Scientist: Which surface does this minibinder cover on its target, the co-chaperone HscB homolog from Betaproteobacteria? Here are the sequences.

Target: MEQEFVMQTMTHTNYFELFGLAPSYRIDMTLLENTFCRLQGELHPDRHASHSENERRMALQMSADVNDAYRTLRHPVSRAQCLIRLAGYAEAENSATVSPAFLTAQMEWREAIEEASAMQDIKVLEVLARRLRHKLTTQENELAAMLDEQGDFQAAALRMNELRFYEKLRNDIDDVIENMESTTSHGRV

Starting binder: MDEEILKLLEEMLERAKGGNFSRSAWRDFKRRVLEKVKDGITAEQLELFVEIYYFYLNSWSKR

The two are predicted to dock like this:
């Protein structure tokens, strides 16, 4: 029982434990960063130069695993996905559908961006970006509550998928604005 | 249902790649998609829809 429990914990890939963090959506990003830097320093191949070829290879593999865990935990969507999977709700990610209302909203956002872009109306694009930033903040706060307070991993999976699409919208608006500003600035990088 | 939505998305992707994709065609595409999705769509299907929208934008940027 005790040995089986330990093996199950080790096989669940708890990235939070690697950084000394409790599994949570809201985490101490300074602690994450500081621990990452320390682990990478300890695992650097040069620190193992006098070791066997196998030991150096294992250190390189561990360094890669630490990198993957860090990238997962520093990004909100992948951090949420990690939590959902740790809770045993991985299937909720694949079964979650977006509603017709969400689809309609996504279409309306993209149509508004396209119309403003076609008219080169940067003021409207800036208004859309501001509204989208507010929407992203609201969605992220609700996701945090689902994961950290309510333990509603089924609802969290849907909210995580929605957040991903709002993030894509933000990137699209930012790209449109950047391109218009670059064109106006006459080819500056 | 799933097959009908996928067929519609594939049709619109081919039209967008062909460069004959007006604003009115986009509005018609949106209407047809909404008529077929009563219970929602998967995240993967929405990703394909977004890809089609990206082709539409690039087509209008004279690419």
């Amino acid at each position: 029982m005790e040995q089986e429990f330990v093996m199950q914990t080790m096989t669940h890939t708890n990235y939070f434990e690697l950084f000394g963090l409790a599994p949570s959506y809201r985490i101490d990003m300074t602690l994450l960063e500081n621990t990452f830097c320390r682990l990478q320093g300890e695992l650097h191949p040069d620190r193992h130069a006098s070791h066997s070829e196998n030991e150096r290879r294992m250190a390189l593999q561990m360094s890669a695993d630490v990198n993957d865990a860090y990238r997962t935990l520093r990004h909100p969507v992948s951090r949420a996905q990690c939590l959902i999977r740790l809770a045993g709700y991985a299937e909720a990610e694949n079964s979650a559908t977006v509603s017709p209302a969400f689809l309609t909203a996504q279409m309306e956002w993209r149509e508004a961006i396209e119309e403003a872009s076609a008219m080169q109306d940067i003021k409207v694009l800036e208004v859309l970006a501001r509204r989208l930033r507010h929407k992203l903040t609201t969605q992220e706060n609700e996701l945090a509550a689902m994961l950290d307070e309510q333990g509603d991993f089924q609802a969290a999976a849907l909210r995580m998928n929605e957040l991903r699409f709002y993030e894509k919208l933000r990137n699209d608006i930012d790209d449109v604005i950047e391109n218009m500003e670059s064109t106006t600035s006459h080819g500056r990088v | 249902m799933d097959e009908e939505i996928l067929k519609l998305l594939e049709e619109m992707l081919e039209r967008a790649k062909g460069g004959n994709f007006s604003r009115s065609a986009w509005r018609d595409f949106k209407r047809r998609v909404l008529e077929k999705v009563k219970d929602g769509i998967t995240a993967e299907q929405l990703e394909l829809f977004v890809e089609i929208y990206y082709f539409y934008l690039n087509s209008w940027s004279k690419r």

Colleague: It covers parts of two helices and a loop. The target presents a hydrophobic patch of V98, F102, L103, M107 and F165, bordered by charged residues such as R110, E111, E114 and K168. The binder meets it with its second and third helices and the loop between them. All structures and outcomes here are computed, and none has been confirmed by experiment.

Scientist: What does A43I do in the binder?

Colleague: It is predicted to improve binding. Alanine, early in the third helix, touches only the target's N161. Isoleucine also reaches F165, and the binder's L46 gains contact with V98, so the larger side chain probably fills spare room beside the patch. This mutant becomes the parent sequence.

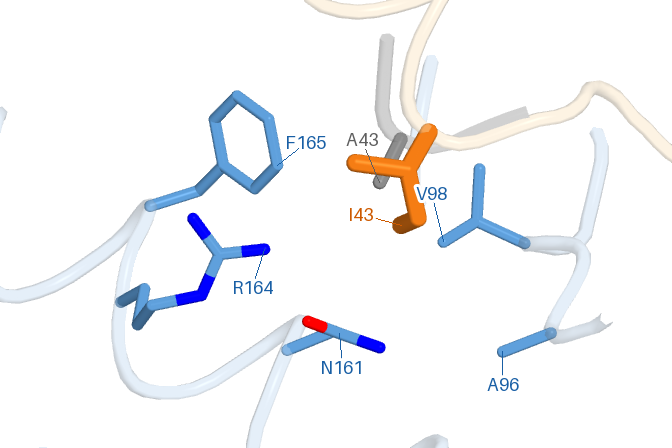
A43I in close-up, with the old side chain gray, the new one orange, and target residues including N161 and F165 blue. In every panel, a dashed line is a polar contact in that particular model; only those that persist from model to model count as bonds in the text.

Scientist: And L46F/Y53Q/Y54D, all in the third helix?

Colleague: That mutant comes out behind in the prediction. F46 adds the target's L103 and Q106 to leucine's contacts, Q53 stays against R110 and hydrogen-bonds to the M107 backbone, and D54 only grazes R110. The binder's I41, however, loses its side-chain contact with V98. The new ring may crowd the site, but no single replacement can be blamed.

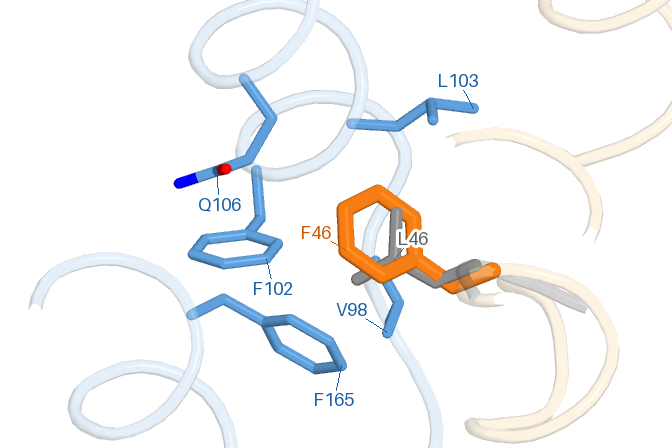
L46F among the target's V98, F102, L103, Q106 and F165.

Scientist: How about K38L/E47M?

Colleague: The pair is predicted to be damaging. Loop position 38 just brushes the target's P100 with either side chain, and M47 lies against F165 as glutamate does. The contacts don't explain the result, though losing an acid near the target's R164 and K168 could contribute.

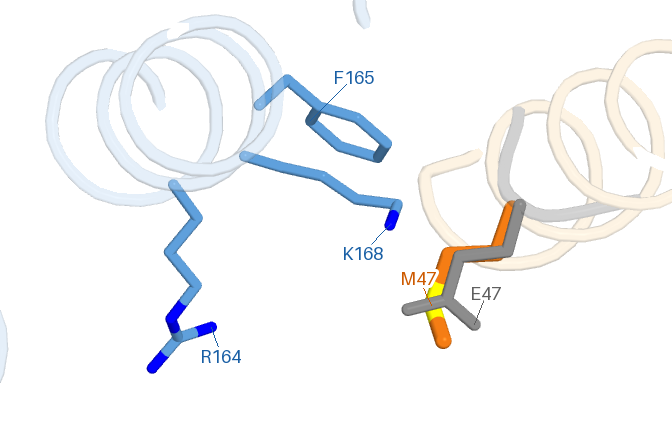
E47M with the target's R164, F165 and K168.

Scientist: What happens with F49H?

Colleague: It is predicted to impair binding. Both rings touch the target's L103 and M107 from the third helix, and the binder's L34 even gains contact with L103. Histidine is smaller and more polar, so it is probably a poorer partner for these greasy side chains.

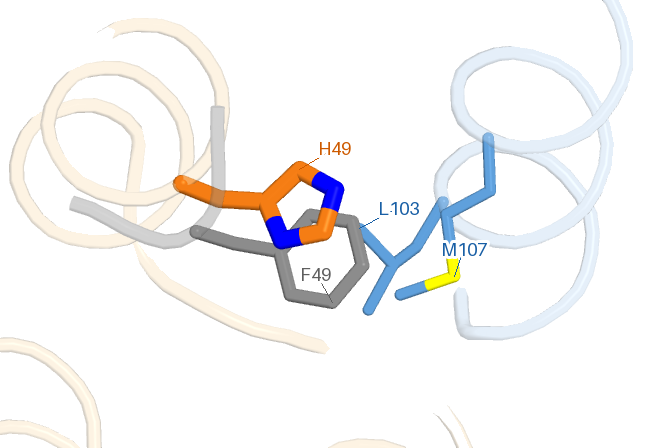
F49H beside the target's L103 and M107.

Scientist: And its neighbor, with V50G?

Colleague: This also falls behind in the prediction. Valine rests against the target's R110 and F165, whereas glycine scarcely reaches R110, although the binder's W60 picks up a contact with A118. Glycine likely leaves a gap, and it also tends to destabilize helices.

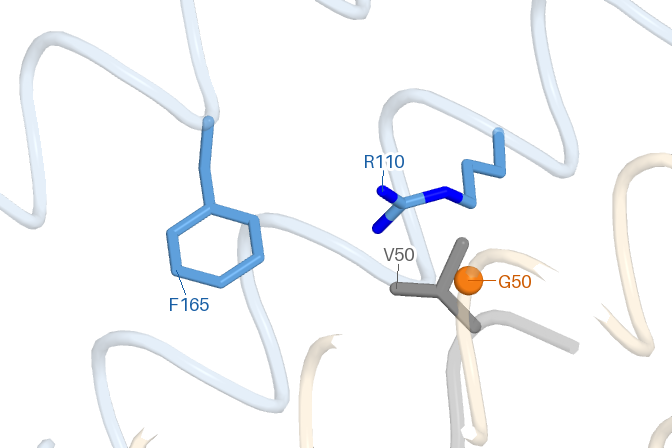
V50G with the target's R110 and F165.

Scientist: What about L46M/F49Y/E51K?

Colleague: The combination is predicted to be advantageous and becomes the parent sequence. M46 keeps the target's V98 and F165, and trades F102 for L103 and Q106. Y49 retains M107 but leaves L103, the binder's K30 slips off M107, and position 51 makes no lasting contact either way. Flexible methionine may fit the patch more easily, but the credit belongs to the set.

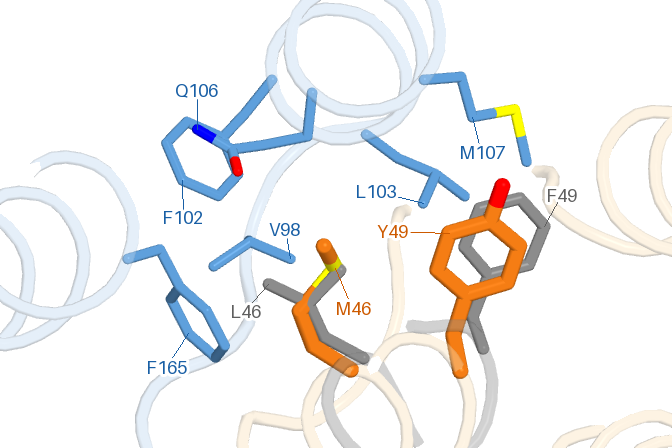
L46M and F49Y with target residues including V98, L103, Q106, M107 and F165.

Scientist: How does I43M/V50Y fare?

Colleague: It comes out behind the parent sequence in the prediction. M43 keeps the target's N161 and swaps A96 for F165. Y50 retains valine's partners and adds a hydrogen bond to Q106. The binder's K30, L34 and M46 gain contacts too, while I41 loses L103. The longer side chains may shift the fit unfavorably, but the contacts give no clear cause.

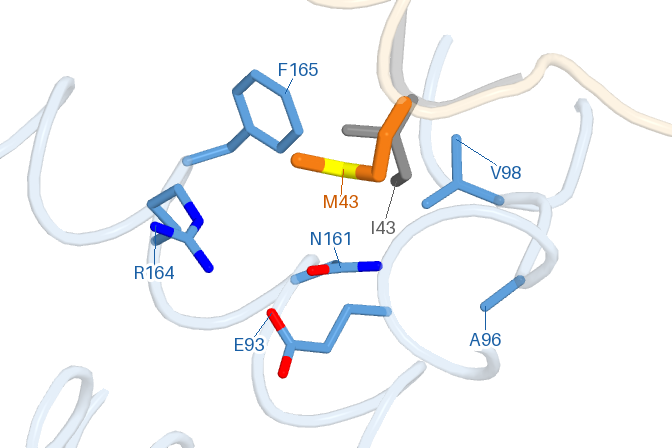
I43M near the target's A96, N161 and F165.

Scientist: What does V37A do?

Colleague: The prediction puts it ahead, and it is carried forward. Valine in the binder's loop presses against the target's P100 and L103, which alanine only skims. Meanwhile the binder's K30 regains M107 and L34 gains L103. Trimming the loop plausibly lets the second helix settle closer.

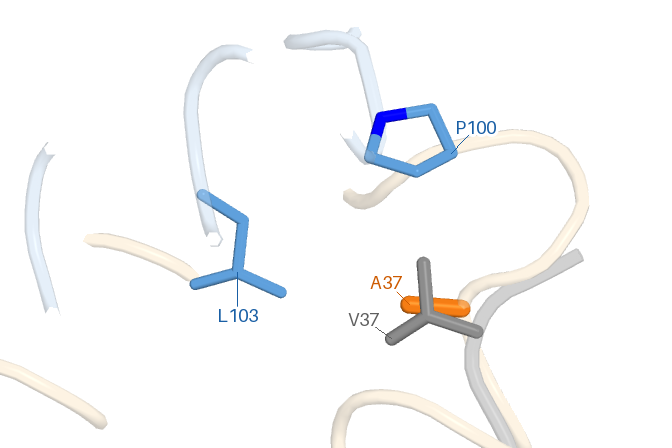
V37A opposite the target's P100 and L103.

Scientist: And L34A/I43M/E47A?

Colleague: That is predicted to be severely damaging. A34 loses the target's L103 and M107, and the binder's V33 comes off M107 as well. M43 reaches V98 but gives up A96, including a backbone hydrogen bond. A47 loses the salt bridge that glutamate now makes with R164 and hardly touches F165. Weakening several parts of the interface together probably explains the size of the drop.

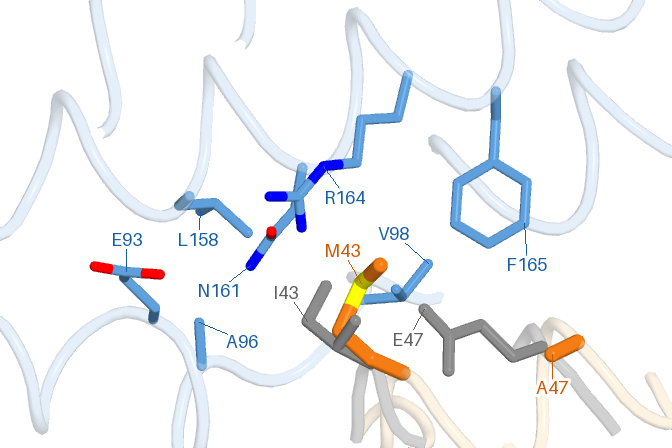
I43M and E47A with target residues including A96, V98, R164 and F165.

Scientist: What about D28A/K38P?

Colleague: This mutant is predicted to impair binding. Position 28, in the second helix, has no stable target contact with either residue, and proline brushes the target's P100 as lysine does. The binder's R23 even gains a salt bridge with E114. The contacts leave the loss unexplained, though proline may constrain the loop awkwardly.

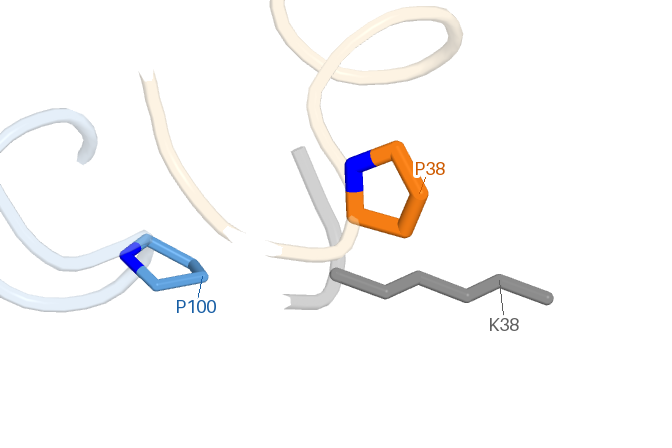
K38P beside the target's P100.

Scientist: How does K30I do?

Colleague: It comes out behind in the prediction. From the second helix, lysine lies along the target's M107 and forms a salt bridge with E111. Isoleucine keeps only M107, and new contacts from the binder's R23 to E114 and Y49 to R110 don't make up for it. A branched, wholly nonpolar side chain may suit this charged border poorly.

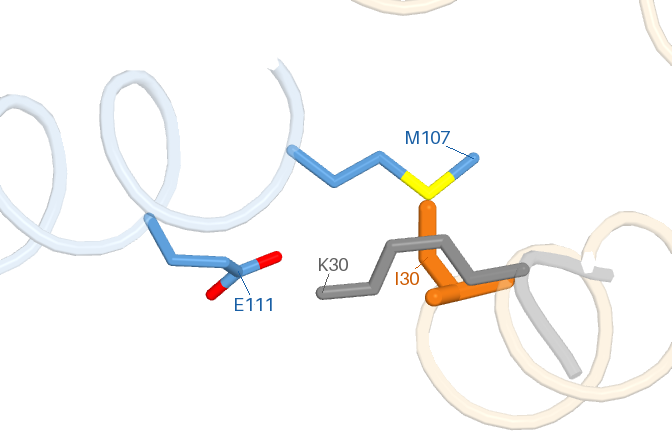
K30I with the target's M107 and E111.

Scientist: And V33F/M46W/Y49W?

Colleague: The prediction puts it far behind. F33 adds the target's L103 to its M107 contact, while both tryptophans keep their predecessors' partners. Elsewhere, the binder's L34 loses L103, E47 loses F165 and Y54 loses D172. Together, the bulky rings probably prop the surfaces apart.

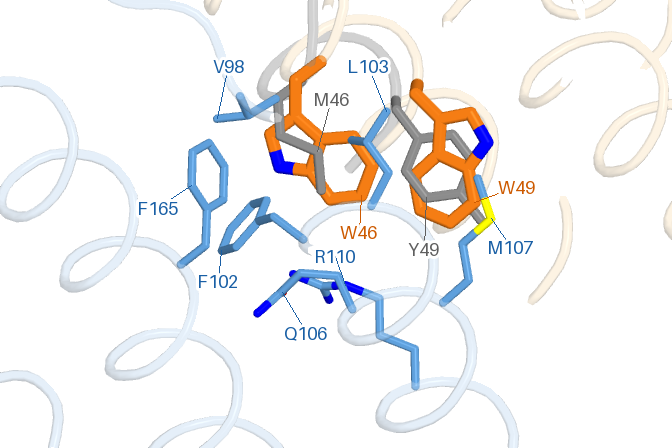
M46W and Y49W with target residues including L103, Q106, M107 and F165.

Scientist: What does I41V change?

Colleague: It is predicted to be damaging. Either loop residue makes a backbone hydrogen bond with the target's V98 and touches L103, but only isoleucine also nestles against the V98 side chain. Its extra carbon seems to supply useful reach.

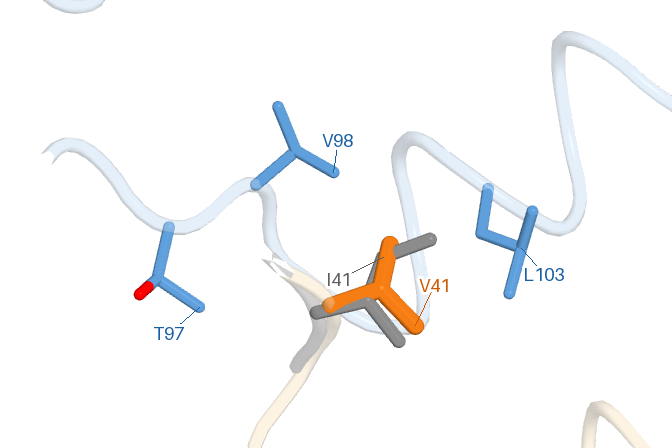
I41V beside the target's T97, V98 and L103.

Scientist: How about V33L/E47D?

Colleague: This pair is predicted to improve binding and becomes the parent sequence. In the second helix, L33 spans the target's L103 and M107, where valine reaches only M107. D47 preserves the R164 salt bridge and the F165 contact, while the binder's Y53 loses a hydrogen bond to the R110 backbone. Leucine's wider coverage is a plausible reason, but neither replacement appears alone.

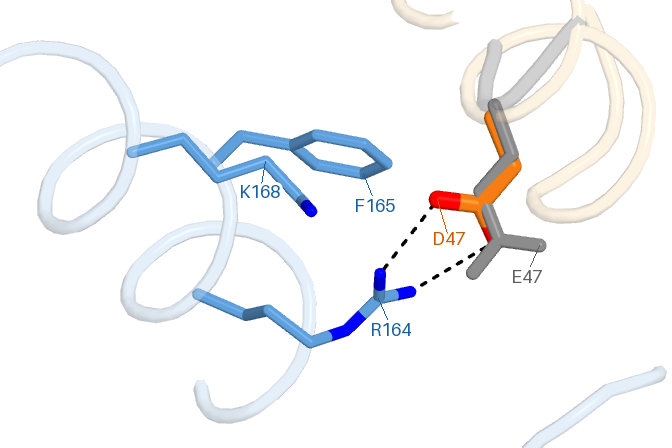
E47D with the target's R164, F165 and K168.

Scientist: And A37L/M46Q?

Colleague: It is predicted to impair binding sharply. In the parent sequence, A37 skims the target's P100 and L103, and M46 sits among V98, F102, L103, Q106 and F165. The mutant has no reliably modelled placement, so its contacts are unknown. Renewed bulk in the loop and a polar amide in the hydrophobic patch are both possible causes.

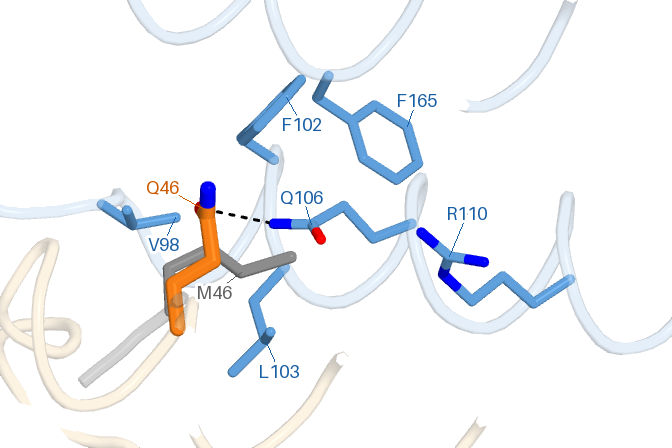
M46Q with target residues including V98, F102, L103 and F165.

Scientist: What happens with D28A/K30Q?

Colleague: It is predicted to be tolerated, with essentially no change, and the parent sequence stays. Position 28 again makes no stable contact. Q30 keeps the target's M107 but loses the E111 salt bridge, as isoleucine does. That suggests the bridge is dispensable and a flexible side chain with a polar tip can serve, although D28A could mask a cost.

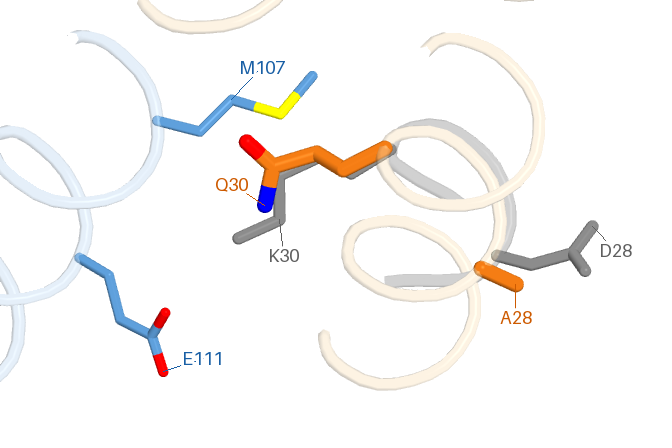
K30Q and D28A, shown with the target's M107 and E111.

Scientist: And I43V?

Colleague: It comes out about level in the prediction and is not carried forward. Valine keeps the target's N161 and A96, including the backbone hydrogen bond, and touches F165, while the binder's M46 loses V98. Either branched side chain appears to fill this spot adequately.

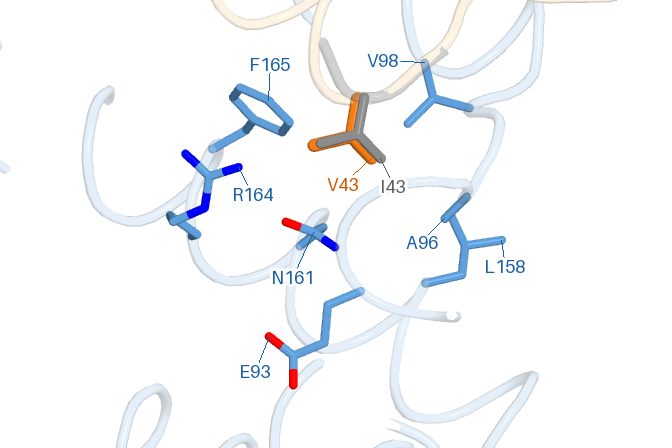
I43V near the target's A96, V98, N161 and F165.

Scientist: Which design is best overall, then?

Colleague: The one combining V33L/V37A/A43I/L46M/E47D/F49Y/E51K. It comes out far ahead of the starting binder in the prediction, with a confidently modelled interface.

Its sequence is: MDEEILKLLEEMLERAKGGNFSRSAWRDFKRRLLEKAKDGITIEQMDLYVKIYYFYLNSWSKR

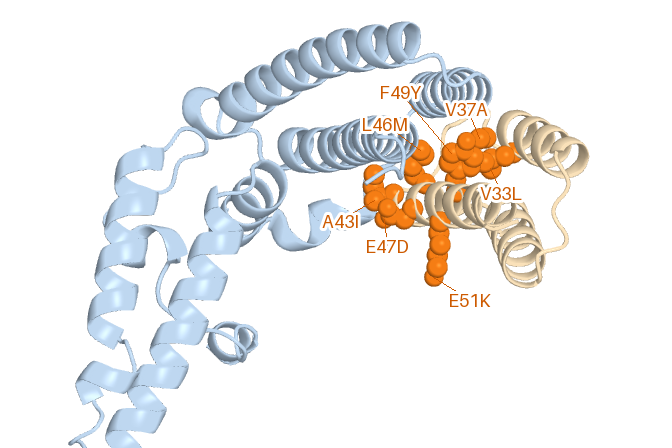
The whole final complex, with the target pale blue, the binder pale orange and the side chains that differ from the start as orange spheres.

Scientist: So what does this target want from a binder?

Colleague: The predictions favor close hydrophobic coverage without crowding. The best design puts the binder's L33, L34 and Y49 over the target's L103 and M107 region, M46 in the middle of the patch, and V50 against F165. Isoleucine at binder position 41 and isoleucine or valine at 43 hold the target's loop through side-chain contacts and backbone hydrogen bonds, while position 37 does better small.

At the border, they favor an acid at binder position 47 facing the target's R164, and lysine or glutamine at 30. The binder's Y53 and L57 cover the stretch around R110 and E114, and Y54 hydrogen-bonds to D172. The predictions argue against histidine at 49, glycine at 50, isoleucine at 30 and valine at 41. Less certainly, since these come in combinations, they disfavor several large rings at once, alanine at 34, proline at 38, methionine at 43 and glutamine at 46.